# Side-chain substitutions in a nanobody designed against ribonuclease 3

The starting design was a 115-residue nanobody modelled against a helical surface of bacterial ribonuclease 3. All structures and binding effects described here are computed estimates, not experimental measurements.

Target sequence: MVKTLPKLEKLFKNNELFTLALTHRSYLNEHSEVKESNERVEFLGDAILSFIVSRYLYLKYPDKPEGQLTLFRTKLVQTATLGKLAKELLIGDQLYLSKGEETNGGRSNVALLANSYEAVLGALLLDQGLEACERFVTETLLSRAEELLEESPVDAKSELQEKVQAGGLPSPLYETVAAQGPDHAKIFTVVVKVEGKVLGEGKGRSKQEAEQKAAAAGLSGTN

Starting nanobody, numbered sequentially: QVQLQESGGGLVQPGGSLRLSCAASGSISDILDMGWYRQPPGKQREWVATIVSAMNPRYADSVKGRFAISRDNAKNTVYLQMNDLKPEDTAVYYCNAYRNETISWGQGTQVTVSS

Backbone model:
Amino acid sequence: MVKTLPKLEKLFKNNELFTLALTHRSYLNEHSEVKESNERVEFLGDAILSFIVSRYLYLKYPDKPEGQLTLFRTKLVQTATLGKLAKELLIGDQLYLSKGEETNGGRSNVALLANSYEAVLGALLLDQGLEACERFVTETLLSRAEELLEESPVDAKSELQEKVQAGGLPSPLYETVAAQGPDHAKIFTVVVKVEGKVLGEGKGRSKQEAEQKAAAAGLSGTN
Amino acid sequence: QVQLQESGGGLVQPGGSLRLSCAASGSISDILDMGWYRQPPGKQREWVATIVSAMNPRYADSVKGRFAISRDNAKNTVYLQMNDLKPEDTAVYYCNAYRNETISWGQGTQVTVSS
Repeated sequence: MVKTLPKLEKLFKNNELFTLALTHRSYLNEHSEVKESNERVEFLGDAILSFIVSRYLYLKYPDKPEGQLTLFRTKLVQTATLGKLAKELLIGDQLYLSKGEETNGGRSNVALLANSYEAVLGALLLDQGLEACERFVTETLLSRAEELLEESPVDAKSELQEKVQAGGLPSPLYETVAAQGPDHAKIFTVVVKVEGKVLGEGKGRSKQEAEQKAAAAGLSGTN
Repeated sequence: QVQLQESGGGLVQPGGSLRLSCAASGSISDILDMGWYRQPPGKQREWVATIVSAMNPRYADSVKGRFAISRDNAKNTVYLQMNDLKPEDTAVYYCNAYRNETISWGQGTQVTVSS
């Protein structure tokens, strides 16, 4: 049974900061007395979230290279992740939105919810400081970090190599089969092969990214 | 600073059970999460289970339903109950504790599952 996450309002001493965190920019169009939306505290929250998650990953995975830590961070702070957390915190019900934004589904909009999680974090920093933010992020996000990262392996090349070698086969070989688009926005296509048989294909903005995606496809297609 | 000491490892037959303990001492009031990891022979350390005091425990897929993590706050000790042990569970098991800006690791305890 999942324990109830803390009520957001109880985390704050300054109710004006709590209200600010939940005030979407659309609300200002219908309420001239309201001077500021949550966009600036969202900006601050984005920075604090990235710091807390990056420090956690640095400490938890001392033998992982920077590229893998970057992929882990992306998985943990991506819009889908933060939007789900915001839903669990009941942020959507507490937002101040315009009538138009509400009618268009703003209270359940994943991107808006994800931004609001960051806005809550930024406002919490201003009200209670960094230690409160770390506790909040740990309870809401990092408590499931290992589970989230296990569901989508981020070093697929290493995993594919172990799987193939456990089966008695030679190491996978990666081959770039296409590089398309303008020089500043090139997309690489890579295939991964074992004994000449293609196990997977991946695309990315770098050869390394494409190789990881090819390996991930190979893992999904092999038993 | 947090110091961790694991105990409870050993040799066990497949299907058997072991209970690992991890006692924490030092500056323990700031600990945010505690967890168990393992390093199988010749492999990288992998996650097993995590417990955060306000949240339900979480487990790696390979141990769900067989392992249970728990925490006794009065003793500042985290346990890993391991049931239905399999040869692939053979590893050095490590406890860790995360607080703010640091992670503390125990020295590890060997678990060997063989007939």

The nanobody's CDR3 lay against target R55, Y56, L59, K60 and E134, while L32 in CDR1 rested on target R135 and T138. CDR2 and the framework residue W47 covered target S143, R144, E146, E147 and E150, and binder R58 and K64 formed salt bridges with E147. Each step altered the best design so far, called the template.

## Step 1: A54V/Y98F

A54V/Y98F greatly underperformed the template in silico, and no reliable pose emerged. Binder A54 in CDR2 had only grazed target K3, whereas Y98 in CDR3 had packed on target Y56 and hydrogen-bonded to E134. Phenylalanine lacks the hydroxyl, which may have contributed.

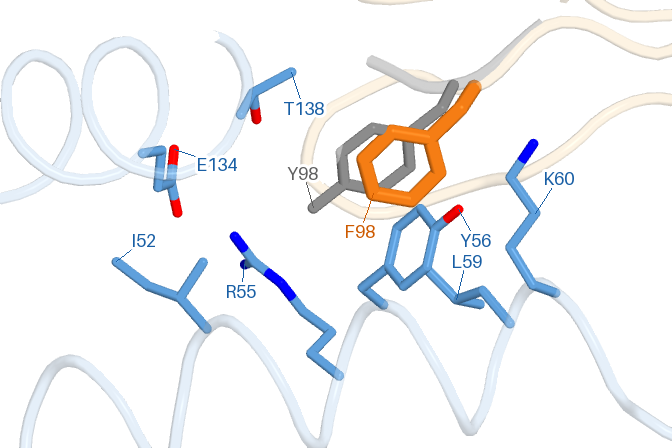
Y98F near target Y56 and E134, with the old side chain gray, the new orange and target residues blue. Throughout, dashed lines are the polar contacts of just the one model drawn; some don't hold up in repeat predictions, and the text doesn't count them.

## Step 2: D33N/N56D/N96L

With D33N/N56D/N96L, predicted affinity was far lower and the placement uncertain. Binder D33 (CDR1) and N96 (CDR3) had held target K60 by a salt bridge and a hydrogen bond, respectively, and N56 (CDR2) had touched target V2. Removing both a charge and a polar group beside the lysine was plausibly costly.

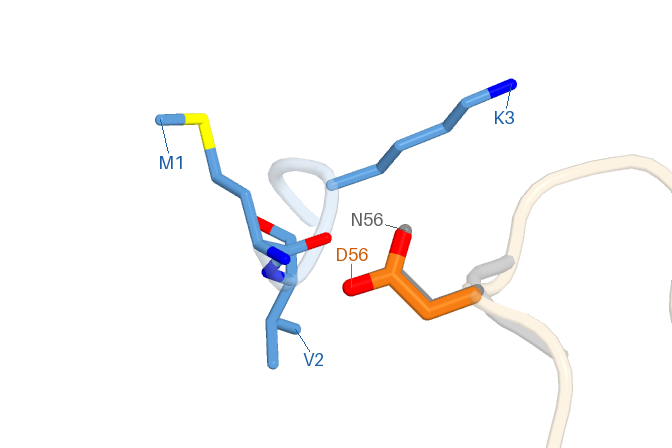
N56D, overlaid on the template pose, near target M1, V2 and K3.

## Step 3: D33Y/R58S/N100M

D33Y/R58S/N100M matched the template in silico and was not retained. The nanobody adopted a different pose: Y33 packed on target Y56 and L59 instead of pairing with K60, and S58 hydrogen-bonded to the K60 backbone, far from the arginine's former partner E147. Binder M100 added target F51, R55 and L130 to its E134 contact. New packing may have offset the lost salt bridges.

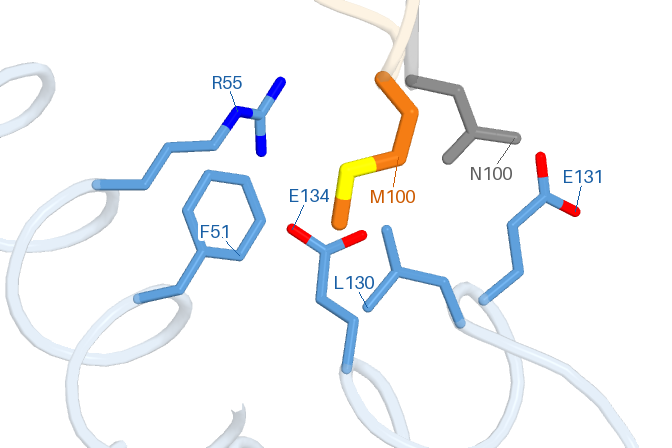
N100M near target F51, R55, L130 and E134, with the old binder overlaid on the new pose.

## Step 4: L32Y/N100S/E101I

Predicted affinity fell sharply with L32Y/N100S/E101I, which could not be placed confidently. Binder L32 had contacted target R135 and T138, N100 had met E134, and E101 had met R55. A bulky ring at 32 or the loss of an acid near R55 could have been responsible.

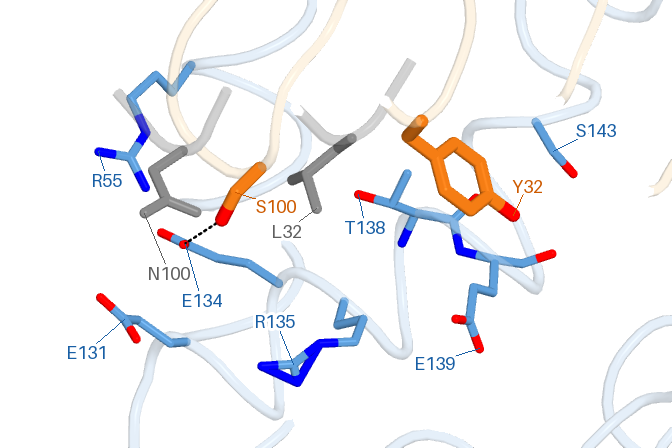
L32Y/N100S near target E134, R135 and T138.

## Step 5: S53N/N56Y

S53N/N56Y underperformed heavily in silico, leaving no dependable pose. In CDR2, S53 had lacked a steady contact and N56 had rested on target V2. These sparse contacts did not explain the result.

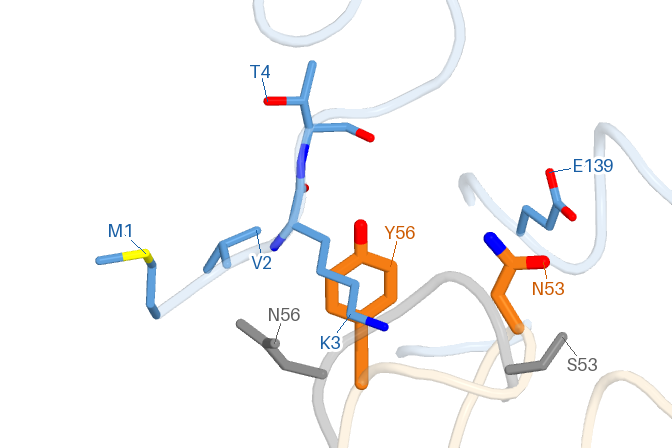
S53N/N56Y, overlaid on the template pose, near target M1, V2 and K3.

## Step 6: S53V/Y98F/I103R

For S53V/Y98F/I103R, predicted affinity was much lower and the pose unresolved. Binder position 98 again lost the hydroxyl suited to target E134. I103 in CDR3 had packed on target L59 and K60, where an arginine would probably bring like charges together.

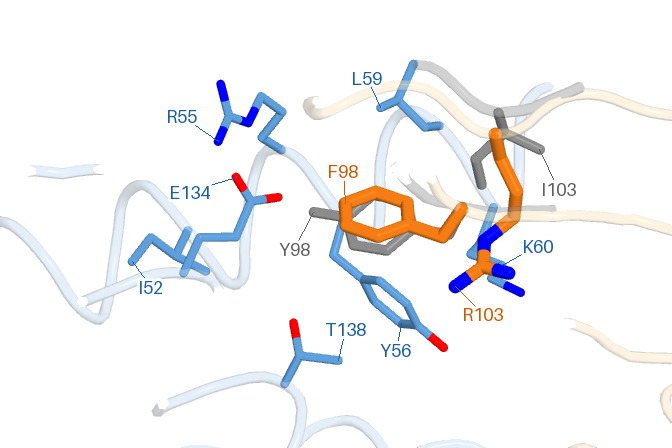
Y98F/I103R, overlaid on the template pose, near target L59, K60 and E134.

## Step 7: N56G/Y98P

N56G/Y98P also underperformed by a wide margin in silico, without a credible pose. Glycine removed the side chain that had touched target V2. Proline could neither donate a hydrogen bond to target E134 nor cover Y56 as tyrosine had, and may have distorted CDR3.

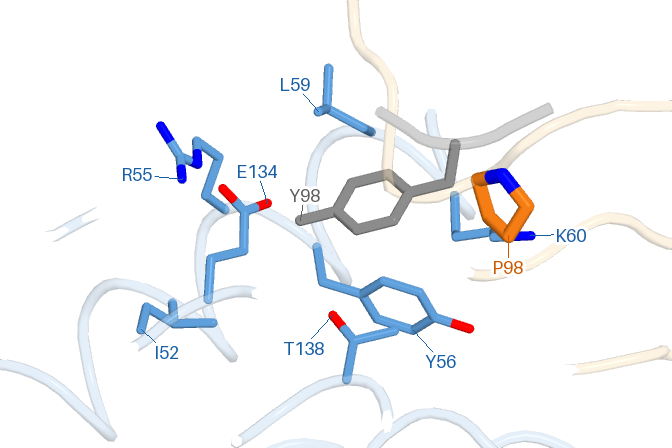
Y98P, overlaid on the template pose, near target Y56 and E134.

## Step 8: L32I/R58N/Y59M

L32I/R58N/Y59M had far lower predicted affinity and no settled placement. Asparagine could not reproduce the salt bridge from binder R58 to target E147, and isoleucine reshaped the side chain facing R135 and T138. Binder Y59 had merely brushed target E150.

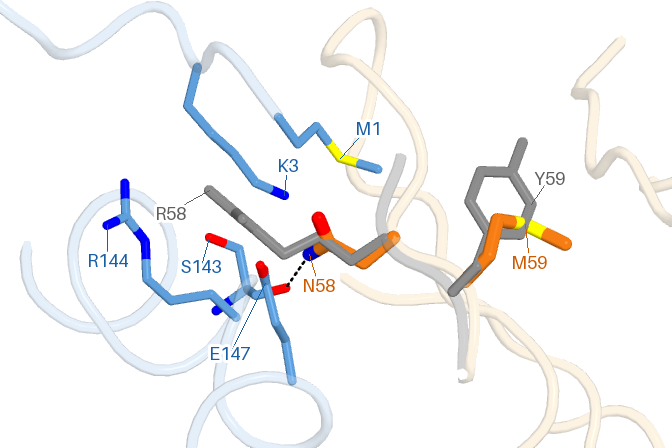
R58N/Y59M near target S143, R144 and E147.

## Step 9: L32E/V52Q

L32E/V52Q greatly underperformed in silico, and its pose was unreliable. Binder L32 had packed on target R135 and T138, and V52 on E139 and S143. Both substitutions made a nonpolar contact polar, presumably a poor exchange where water was excluded.

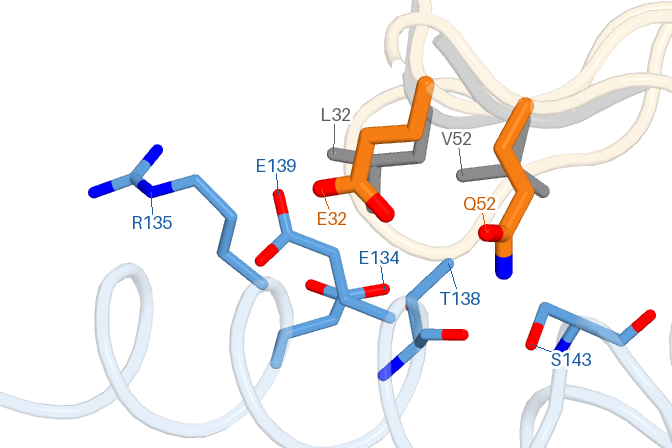
L32E/V52Q, overlaid on the template pose, near target R135, T138, E139 and S143.

## Step 10: N100M/T102N/I103M

N100M/T102N/I103M outperformed the starting design in silico and became the template. Within CDR3, M100 reached target E131 as well as E134, and M103 added Y56 to the L59 and K60 contacts. Binder position 102 still only skimmed L59. The flexible methionines probably filled the surface better, although neither was tested alone.

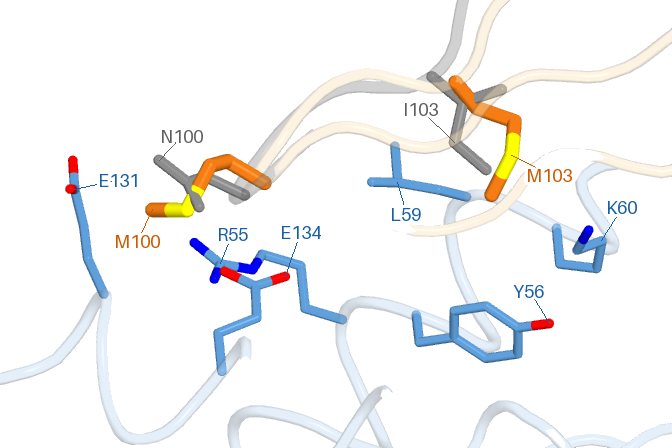
N100M/I103M near target Y56, L59, K60, E131 and E134.

## Step 11: M55D/Y98R/N102S

Predicted affinity was higher with M55D/Y98R/N102S, which was carried forward. Binder R98 kept the packing on target Y56, replaced the hydrogen bond to E134 with a salt bridge, and hydrogen-bonded to T138. D55 gave up the methionine's contacts with target L5 and E139, while S102 remained peripheral. Binder M100 gained target R55 and L130, though L32 lost T138 and E101 lost R55. The new charge pair was a likely, but not isolated, contributor.

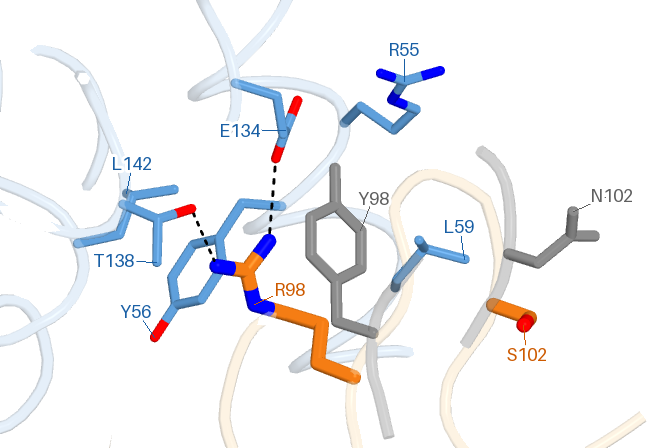
Y98R/N102S near target Y56, L59, E134 and T138.

## Step 12: L32V/V52I/M103L

L32V/V52I/M103L underperformed markedly in silico. The pose shifted: binder position 32 moved from target E134 and R135 to T138, and position 52 lost T138 but kept S143. L103 preserved the packing on target L59 and K60. Binder T50 gained a hydrogen bond to target E146, but binder K64 lost its salt bridge to E147. Resizing positions 32 and 52 may have unseated the nanobody.

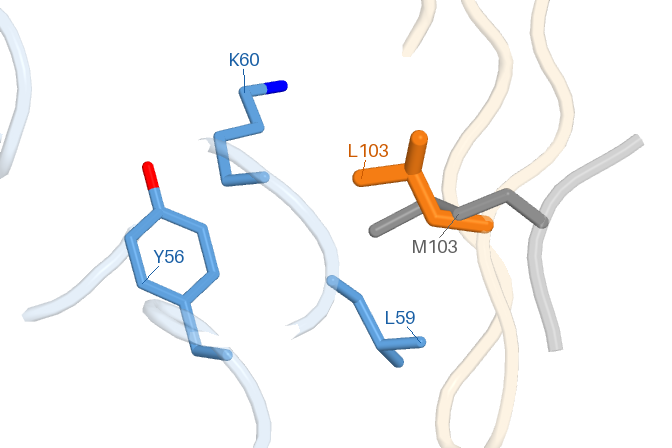
M103L near target Y56, L59 and K60.

## Step 13: D30Q/R58I/R98E

D30Q/R58I/R98E gave much lower predicted affinity and no trustworthy pose. Glutamine removed a CDR1 charge that had sat unfavorably near target E131. Any benefit was presumably outweighed by losing the arginines paired with target E147 and E134, and by setting an acid opposite E134.

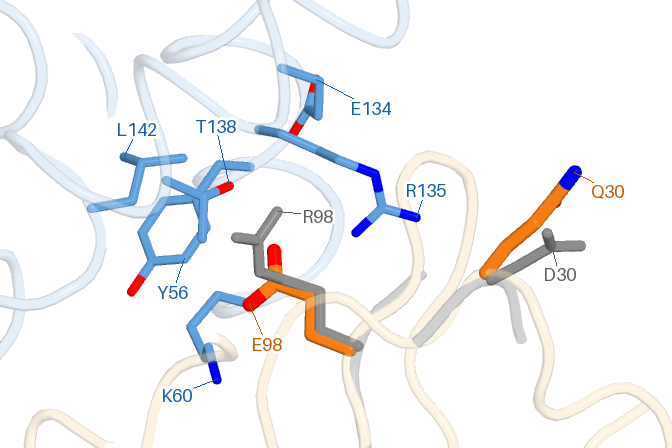
D30Q/R98E, overlaid on the template pose, near target E134, R135 and T138.

## Step 14: L32F/R58Q

In silico, L32F/R58Q severely underperformed and could not be positioned reliably. Phenylalanine may have crowded target E134 and R135, where leucine had packed. Glutamine would relieve the repulsion between binder R58 and target R144, but forfeit the salt bridge to E147.

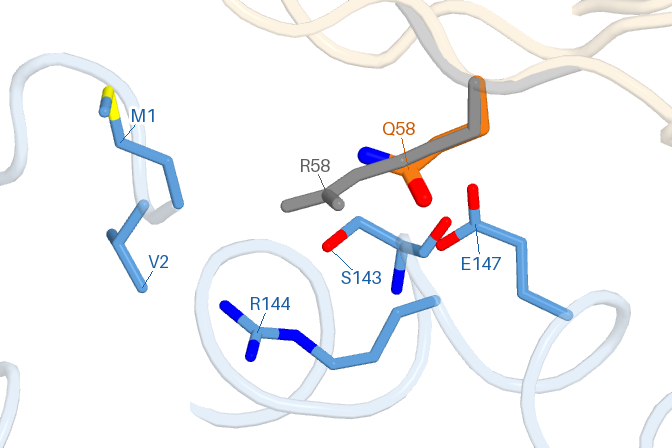
R58Q, overlaid on the template pose, near target R144 and E147.

## Step 15: Y59A/M103L

Y59A/M103L outperformed the template in silico and replaced it. Neither residue at binder position 59 touched the target steadily, and L103 packed on target L59 and K60 as methionine had, so the explanation was not local. Target K60 lost hydrogen bonds from binder Y37 and N96 but regained its salt bridge with D33, and binder T50 hydrogen-bonded to target E146. The result suggested that M103L was not the main liability in step 12.

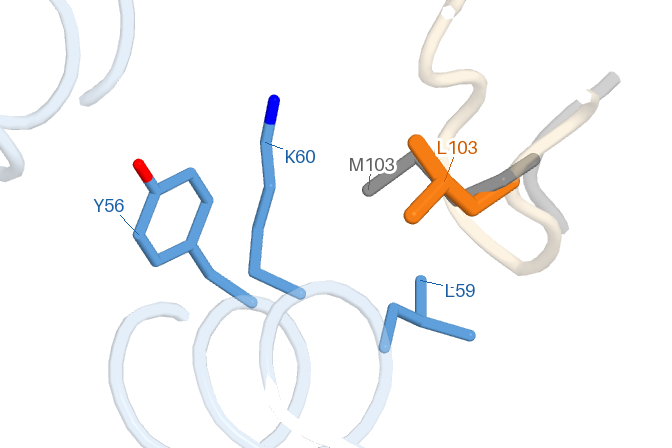
M103L near target Y56, L59 and K60.

## Step 16: L32Y/N56Y/R58A

Predicted affinity was far lower for L32Y/N56Y/R58A, whose placement was doubtful. Tyrosines displaced the leucine resting on target E134 and R135 and the asparagine now hydrogen-bonded to S143, while alanine could not pair with E147. Any of these could have mattered.

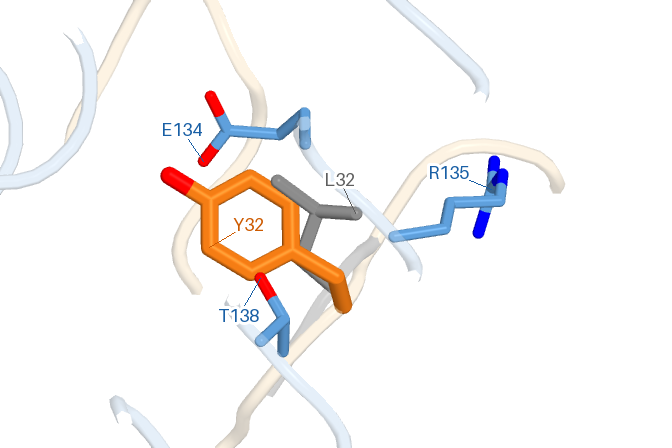
L32Y, overlaid on the template pose, near target E134, R135 and T138.

## The resulting design and the target's preferences

The best design came from step 15 and differed from the start by M55D/Y59A/Y98R/N100M/T102S/I103L. It had a confidently modelled interface and far outperformed the starting design in silico.

Final sequence: QVQLQESGGGLVQPGGSLRLSCAASGSISDILDMGWYRQPPGKQREWVATIVSADNPRAADSVKGRFAISRDNAKNTVYLQMNDLKPEDTAVYYCNARRMESLSWGQGTQVTVSS

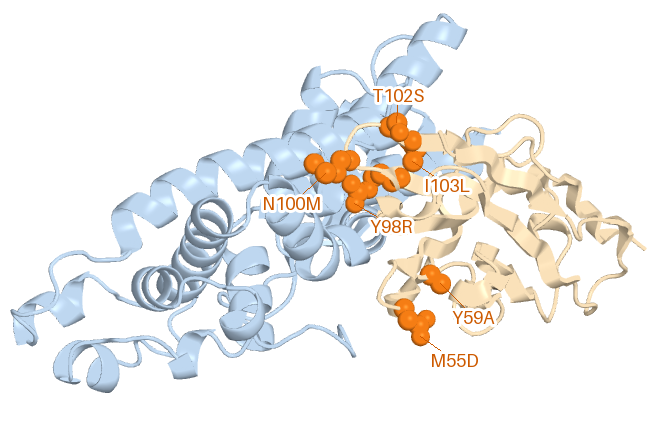
The final complex, with the target pale blue, the binder pale orange and the changed side chains as orange spheres.

The predictions favored complementary charges: binder R98 against target E134, binder R58 and K64 against E147, D33 against K60, and E101 against R55. They also favored methionine at binder position 100, spanning target R55, L130, E131 and E134, and an aliphatic side chain such as leucine at 103, over target L59 and K60. Binder W47 supplied broad packing, while Y37 and T50 hydrogen-bonded to target E146.

Because substitutions always came in groups, the cautions remained inferences. The predictions favored keeping binder L32, V52 and N56, since every variant altering them underperformed, and avoiding phenylalanine, proline or glutamate at 98 and arginine at 103. Replacing R58 was tolerated only in a different pose. Overall, they favored snug nonpolar side chains against the target's helices, with opposite charges placed beside its charged residues.